# Side-chain edits at the interface of a minibinder and a carrier domain

The target is a carrier domain-containing protein from Alphaproteobacteria: MSQIDEKTSVKTFPLQMVSDALLAELTVLAEGEAQIQGLSLPSQPAALRTMHIRLDSLTVVAITCALDDILGFEPKDIVRAGGYESIDAAMNHMMPRIEAAWIKRHPVRA

The starting design is a helical minibinder of 65 residues: MTLAELEKFLRRALDFFAPQDEGERQMFLDFLEDLYFYFRREGDGDKARLAARIHSEFIYRAYLN

Structure prediction before any mutation:
Amino acid sequence: MSQIDEKTSVKTFPLQMVSDALLAELTVLAEGEAQIQGLSLPSQPAALRTMHIRLDSLTVVAITCALDDILGFEPKDIVRAGGYESIDAAMNHMMPRIEAAWIKRHPVRA
Amino acid sequence: MTLAELEKFLRRALDFFAPQDEGERQMFLDFLEDLYFYFRREGDGDKARLAARIHSEFIYRAYLN
Repeated sequence: MSQIDEKTSVKTFPLQMVSDALLAELTVLAEGEAQIQGLSLPSQPAALRTMHIRLDSLTVVAITCALDDILGFEPKDIVRAGGYESIDAAMNHMMPRIEAAWIKRHPVRA
Repeated sequence: MTLAELEKFLRRALDFFAPQDEGERQMFLDFLEDLYFYFRREGDGDKARLAARIHSEFIYRAYLN
């Protein structure tokens, strides 16, 4: 019997936890920015996510610190220089990069 | 925000901004200066010293190294 590699333990990317945490943090940023600009916030979450609200890269970097405990490591290179124009823009750009960082950190083979 | 949380944020921001262009680097330096004076006015010497330390480390890493 060939002693081919045993199945390695595969950690599943915690998609829902990461997505929920990131959305919550971005929502707080967006609410603060809207208050500064004197904008009325829509009551519907989907409308808030697409609203044109600038999220600068420095404040987005700050909220990425909330992801560390969920991921077990600091994801690198997940924030766009210059920031984002809406919550959805940030989610669409960052989530794939966070997952890519997870995969790089948790390779299937050594 | 605790001192440890602030340090984590500022060091991550240092890593992010160090390779950026001059405009982005200057914006981060200005932010650190504002943060230093904010904590000085609040009487939070530990956080003010942290902002000053990160400012010095950023200068070295982005401009002198």

The site centres on a target helix that presents Ser57, the hydrophobic Leu58, Val61 and Ala62, and then Thr64, Cys65 and Asp68. Neighbouring target loops contribute Asp56, Glu74 and Val79. The binder faces this surface with its first two helices.

Every structure and outcome described here is a computed prediction, not a laboratory measurement. Each step edits the best design so far and is compared with it.

## The scaffold and the first helix

The first step, F39A, removes a ring from the binder's second helix that makes no lasting contact with the target. Relative to the starting design, the edit is predicted to favor complex formation, and it is carried forward. Ala39 makes no contact either, but binder Phe17 now rests against target Ser57, and binder Glu24 hydrogen-bonds to the backbone of target Gly82. The benefit may be indirect, through the way the helices settle.

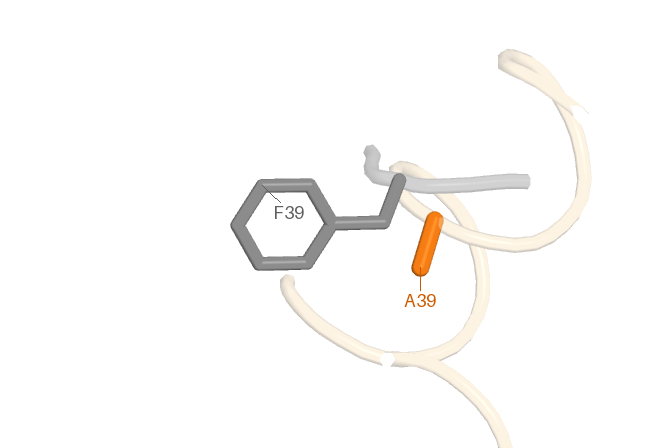
F39A, with the old side chain gray and the new one orange; target residues, blue in the close-ups, are too distant to be drawn here. In every panel, a dashed line is a polar contact in that particular model; the description keeps to bonds found in a majority of the models.

F9L+F17Q replaces binder Phe9, which covers target Leu58, Val61 and Ala62, and binder Phe17, which meets target Ser57 and Leu58. The variant is predicted to bind far more loosely and is set aside. No reliable pose emerges. Lost hydrophobic coverage is a plausible cause, although neither edit can be blamed alone.

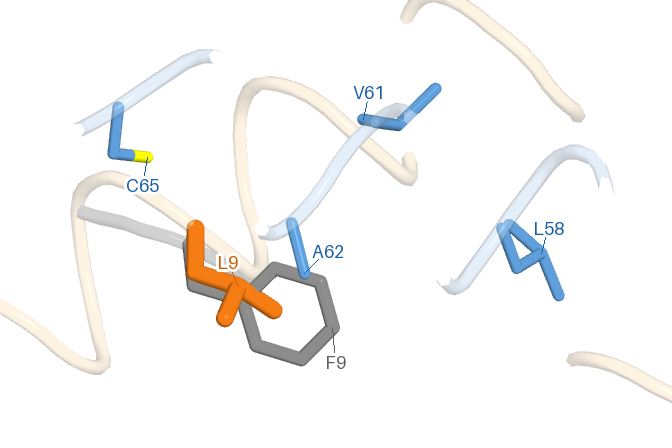
F9L beside target Leu58, Val61, Ala62 and Cys65.

F17D changes only the ring that meets target Ser57 and Leu58. In the prediction it greatly underperforms the best design so far, and it is dropped. The binder again cannot be placed with confidence, probably because a short, charged side chain is a poor partner for leucine.

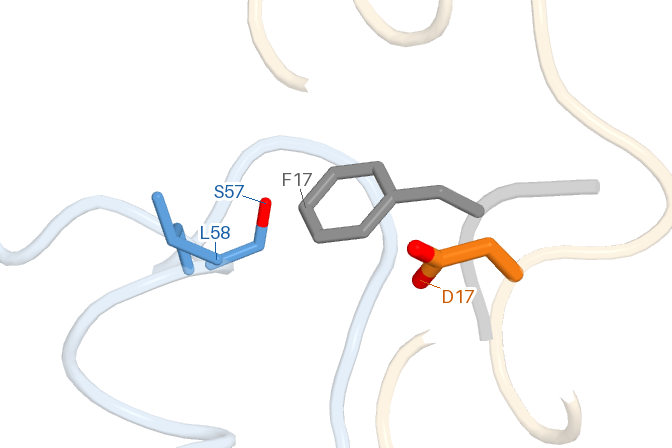
F17D laid onto the earlier pose, with target Ser57 and Leu58.

R12Y+F17T alters the same ring together with binder Arg12. This arginine lies along target Val61, Cys65 and Glu74, hydrogen-bonds to the side chain and backbone of target Thr64, and forms salt bridges with target Asp68 and Glu74. Predicted binding is sharply diminished, and the pair is discarded. The binder adopts a different pose in which neither new residue holds a steady contact, suggesting that the earlier pose depends on one or both old side chains.

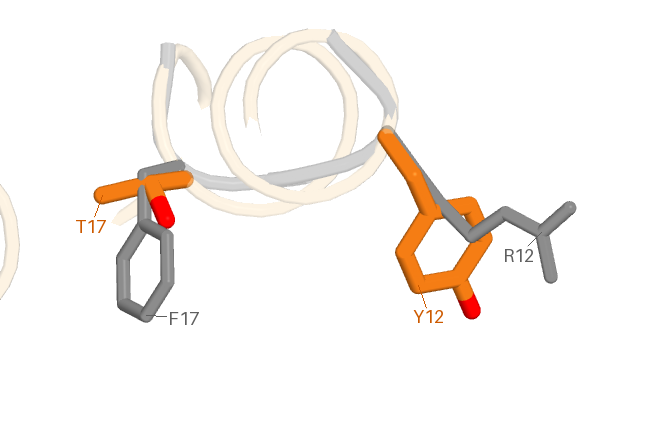
R12Y+F17T, with the old binder laid onto the new pose and no target residue near enough to draw.

F16S removes the binder ring that sits against target Ser57, Val61 and Val79. The binder is now expected to bind much less readily, and the edit is not kept. In a shifted pose, binder Ser16 touches target Val61 and forms backbone hydrogen bonds with target Asp77, Ile78 and Val79, while binder Lys8 loses target Cys65 and Asp68. The new bonds apparently cannot make up for the ring and the contacts lost in the shift.

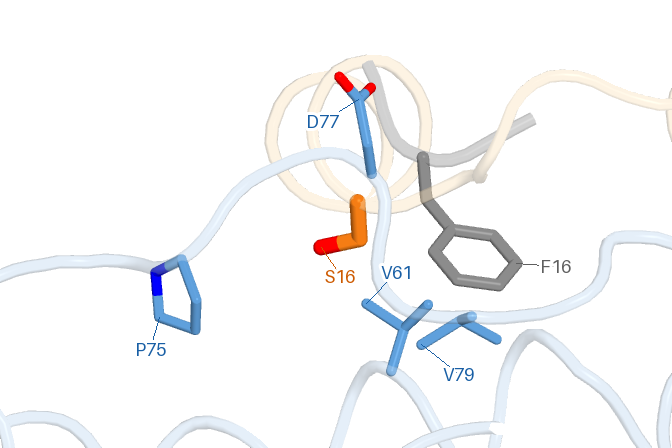
F16S, with the old binder laid onto the new pose, beside target Val61, Pro75, Asp77 and Val79.

## The rim and the hydrophobic centre

D15N+R53E changes binder Asp15, which only grazes target Lys76, and binder Arg53, which has no stable contact from its place in the third helix. The pair yields a tighter predicted binder and is carried forward. Neither new residue engages the target, so the contacts do not explain the gain or show which edit supplies it.

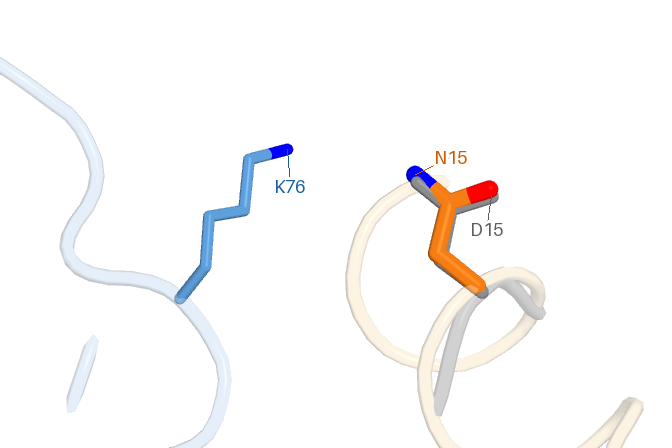
D15N near target Lys76.

M27R replaces a methionine in the binder's second helix that brushes target Ser57 and Leu58. Relative to the best design so far, it seems to leave modelled complex formation about the same, so methionine stays. Binder Arg27 forms a salt bridge with target Asp56, and binder Phe16 reaches target Arg80, but the two contacts gained with F39A disappear. These changes may roughly cancel.

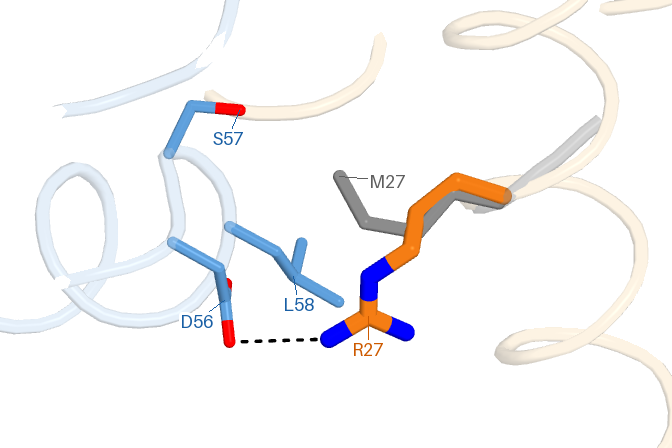
M27R beside target Asp56, Ser57 and Leu58.

F9M+M27R repeats that edit and also replaces the ring over target Leu58, Val61 and Ala62. This variant is predicted to bind more loosely and is left behind. Binder Met9 retains only target Ala62, and binder Arg27 now lies near the like charge of target Arg54. Since M27R alone is about neutral, reduced packing at binder position 9 is the likelier cause.

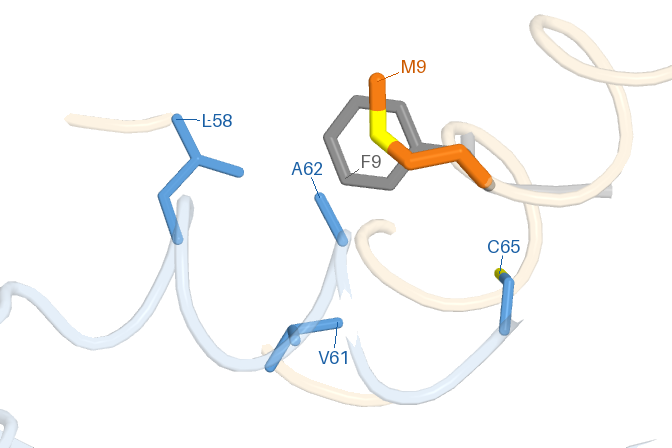
F9M with target Leu58, Val61, Ala62 and Cys65.

A13L+D46E enlarges binder Ala13, which lies just within reach of target Leu58 and Val61, and binder Asp46, which has no steady partner on the target. Its computed standing is far below the best design so far, and it is not adopted. Binder Leu13 presses against both target residues, but binder Phe9 loses them and binder Lys8 leaves target Cys65. Binder Glu46 makes no contact. The leucine may crowd out its neighbours, though this step does not isolate it.

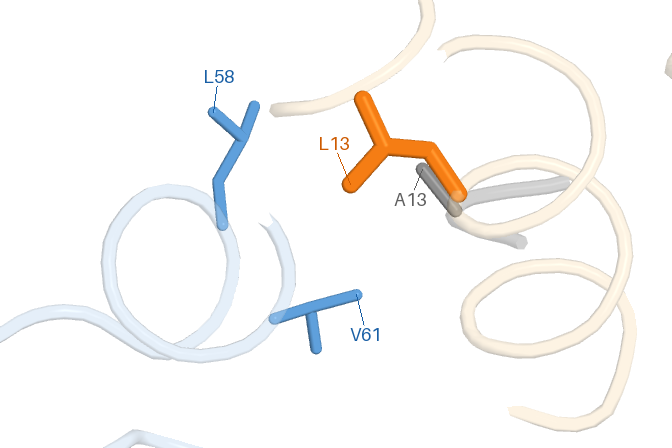
A13L against target Leu58 and Val61.

## The second helix away from the target

The next step examines R25A, at a binder arginine with no persistent target contact. Predicted binding is diminished, so the arginine remains. Binder Ala25 is equally uninvolved, and the contacts offer no explanation.

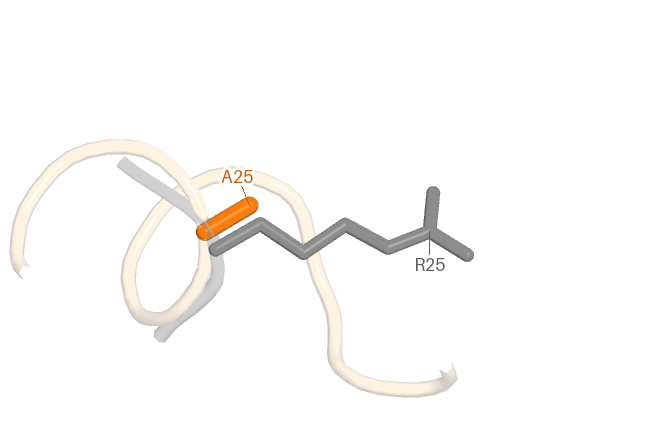
R25A, with no target residue close enough to draw.

R40E reverses the charge of another binder arginine that does not engage the target. The binder is now expected to bind more readily, and the edit is carried forward. Binder Glu40 gains no contact, leaving the cause unclear. Given the result of R25A, removing positive charge is not a general recipe.

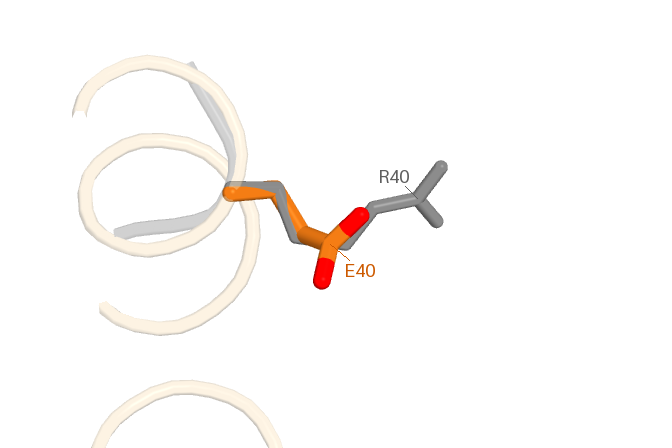
R40E, with no target residue in drawing range.

## The target helix and its polar flanks

A13E returns to the binder alanine that lightly touches target Leu58 and Val61. It yields a far looser predicted binder and is rejected. No dependable pose is found. A carboxylate would be costly to bury here, and both replacements tried at this position are consistent with a shortage of room.

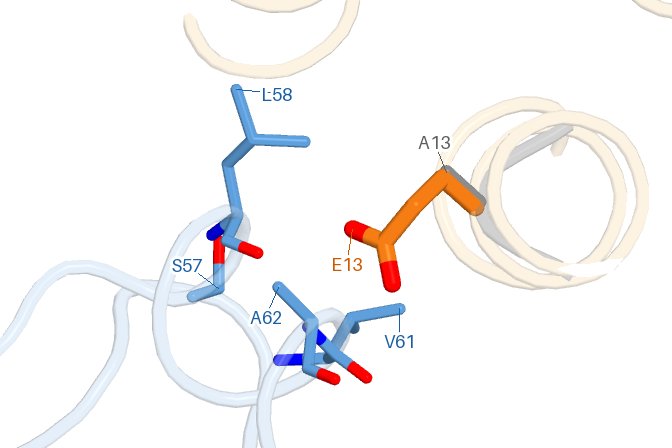
A13E laid onto the earlier pose, with target Ser57, Leu58, Val61 and Ala62.

R12L+E24Y replaces binder Arg12, with its bonds to target Thr64, Asp68 and Glu74, and binder Glu24, which hydrogen-bonds to target Ser57 and the Gly82 backbone. Relative to the best design so far, the pair is predicted to strongly disfavor complex formation, and it is dropped. The binder's placement becomes uncertain. Stripping polar contacts from both flanks probably matters, but the two effects cannot be separated.

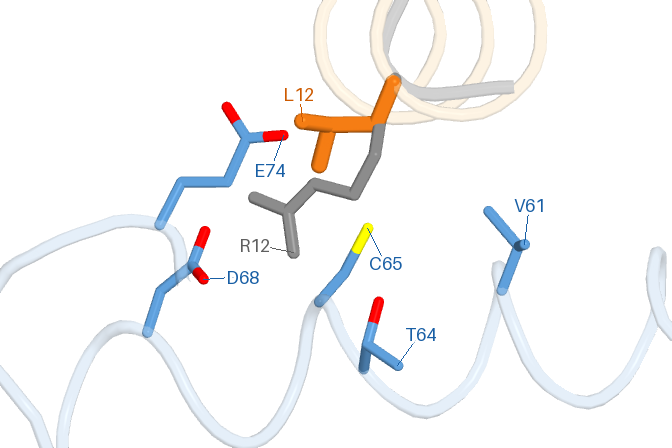
R12L laid onto the earlier pose, with target Val61, Thr64, Cys65, Asp68 and Glu74.

M27Y revisits binder Met27, which by now rests on target Asp56. The variant is predicted to bind much like the best design so far, which is retained. Binder Tyr27 hydrogen-bonds to target Asp56 and lies against it and Leu58, while binder Phe16 gains target Arg80. However, binder Glu24 loses both hydrogen bonds and binder Phe17 leaves target Ser57. As with arginine, one set of contacts seems to be traded for another.

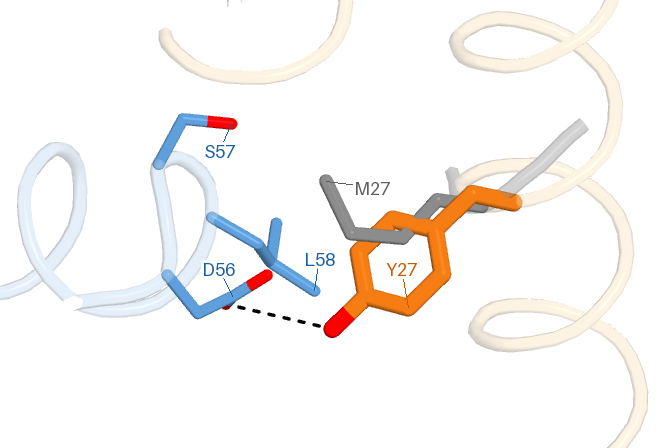
M27Y beside target Asp56, Ser57 and Leu58.

K8R+R12K swaps two basic binder residues: Lys8, which touches target Cys65 and pairs with Asp68, and Arg12, which bridges target Asp68 and Glu74. The swap underperforms in the prediction and is not kept. Binder Arg8 hydrogen-bonds to the backbone of target Cys65 and moves its salt bridge to target Asp69. Binder Lys12 keeps the bonds to target Thr64 and Asp68, but loses the Glu74 salt bridge and the contacts with Val61 and Cys65. With charge conserved, side-chain shape and reach appear to matter.

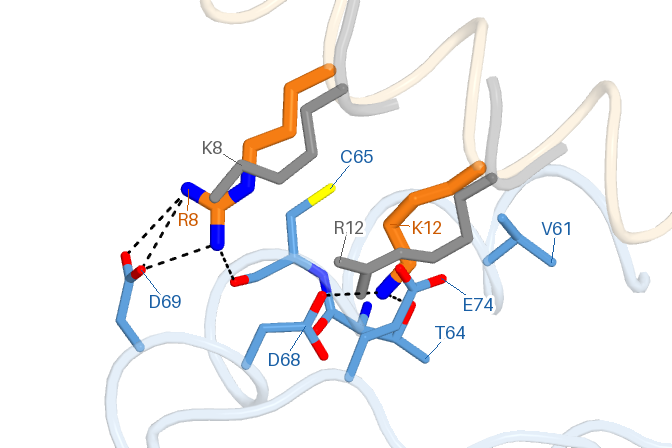
K8R+R12K among target Val61, Thr64, Cys65, Asp68, Asp69 and Glu74.

F16W+E24R enlarges the binder ring on target Ser57, Val61 and Val79 and reverses the charge of the binder glutamate bonded to target Ser57 and Gly82. Modelled binding is greatly diminished, and the pair is set aside. Binder Trp16 keeps the ring's contacts and adds target Ala81, but binder Arg24 only skims target Ser57 and Ala81, and binder Phe9 loses target Val61. The lost hydrogen bonds, the added bulk or both may be responsible.

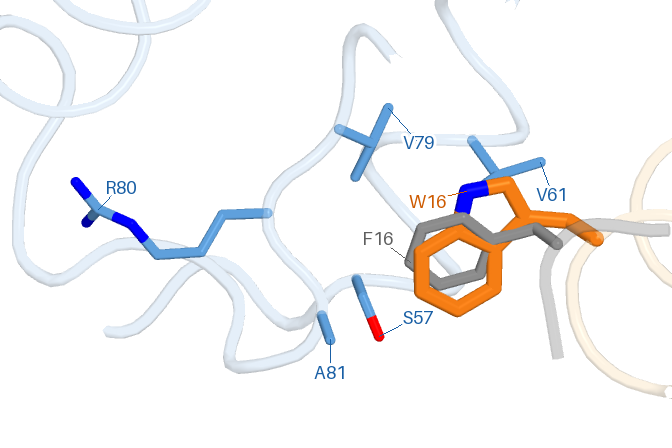
F16W with target Ser57, Val61, Val79, Arg80 and Ala81.

## The whole interface

The best design overall carries F39A+D15N+R40E+R53E and ranks far above the start, with a confidently predicted interface: MTLAELEKFLRRALNFFAPQDEGERQMFLDFLEDLYFYAEREGDGDKARLAAEIHSEFIYRAYLN

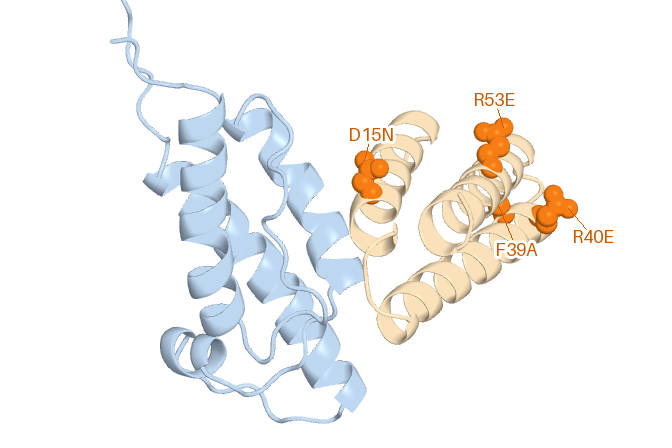
The final complex, with the target pale blue, the binder pale orange and the side chains that differ from the start as orange spheres.

The predictions favor a binder that covers target Leu58, Val61, Ala62 and Val79 with phenylalanines at positions 9, 16 and 17, and keeps a small residue at position 13 among them. The evidence is most direct for binder Phe16 and Phe17, each edited alone. Binder Phe28 and Phe31 also contact target Leu58 but are untested.

On one flank, the favored design places binder Lys8 against target Cys65 and Asp68, and binder Arg12 across target Thr64, Asp68 and Glu74. On the other, binder Glu24 accepts hydrogen bonds from target Ser57 and Gly82, while binder position 27 tolerates arginine or tyrosine without clear gain.

The predictions argue against small or polar replacements for the central rings, bulk or charge at binder position 13, disruption of the polar flanks, and alanine in place of binder Arg25. Every retained edit lies at a position with little or no target contact, so they favor preserving the contact face and exploring the scaffold around it.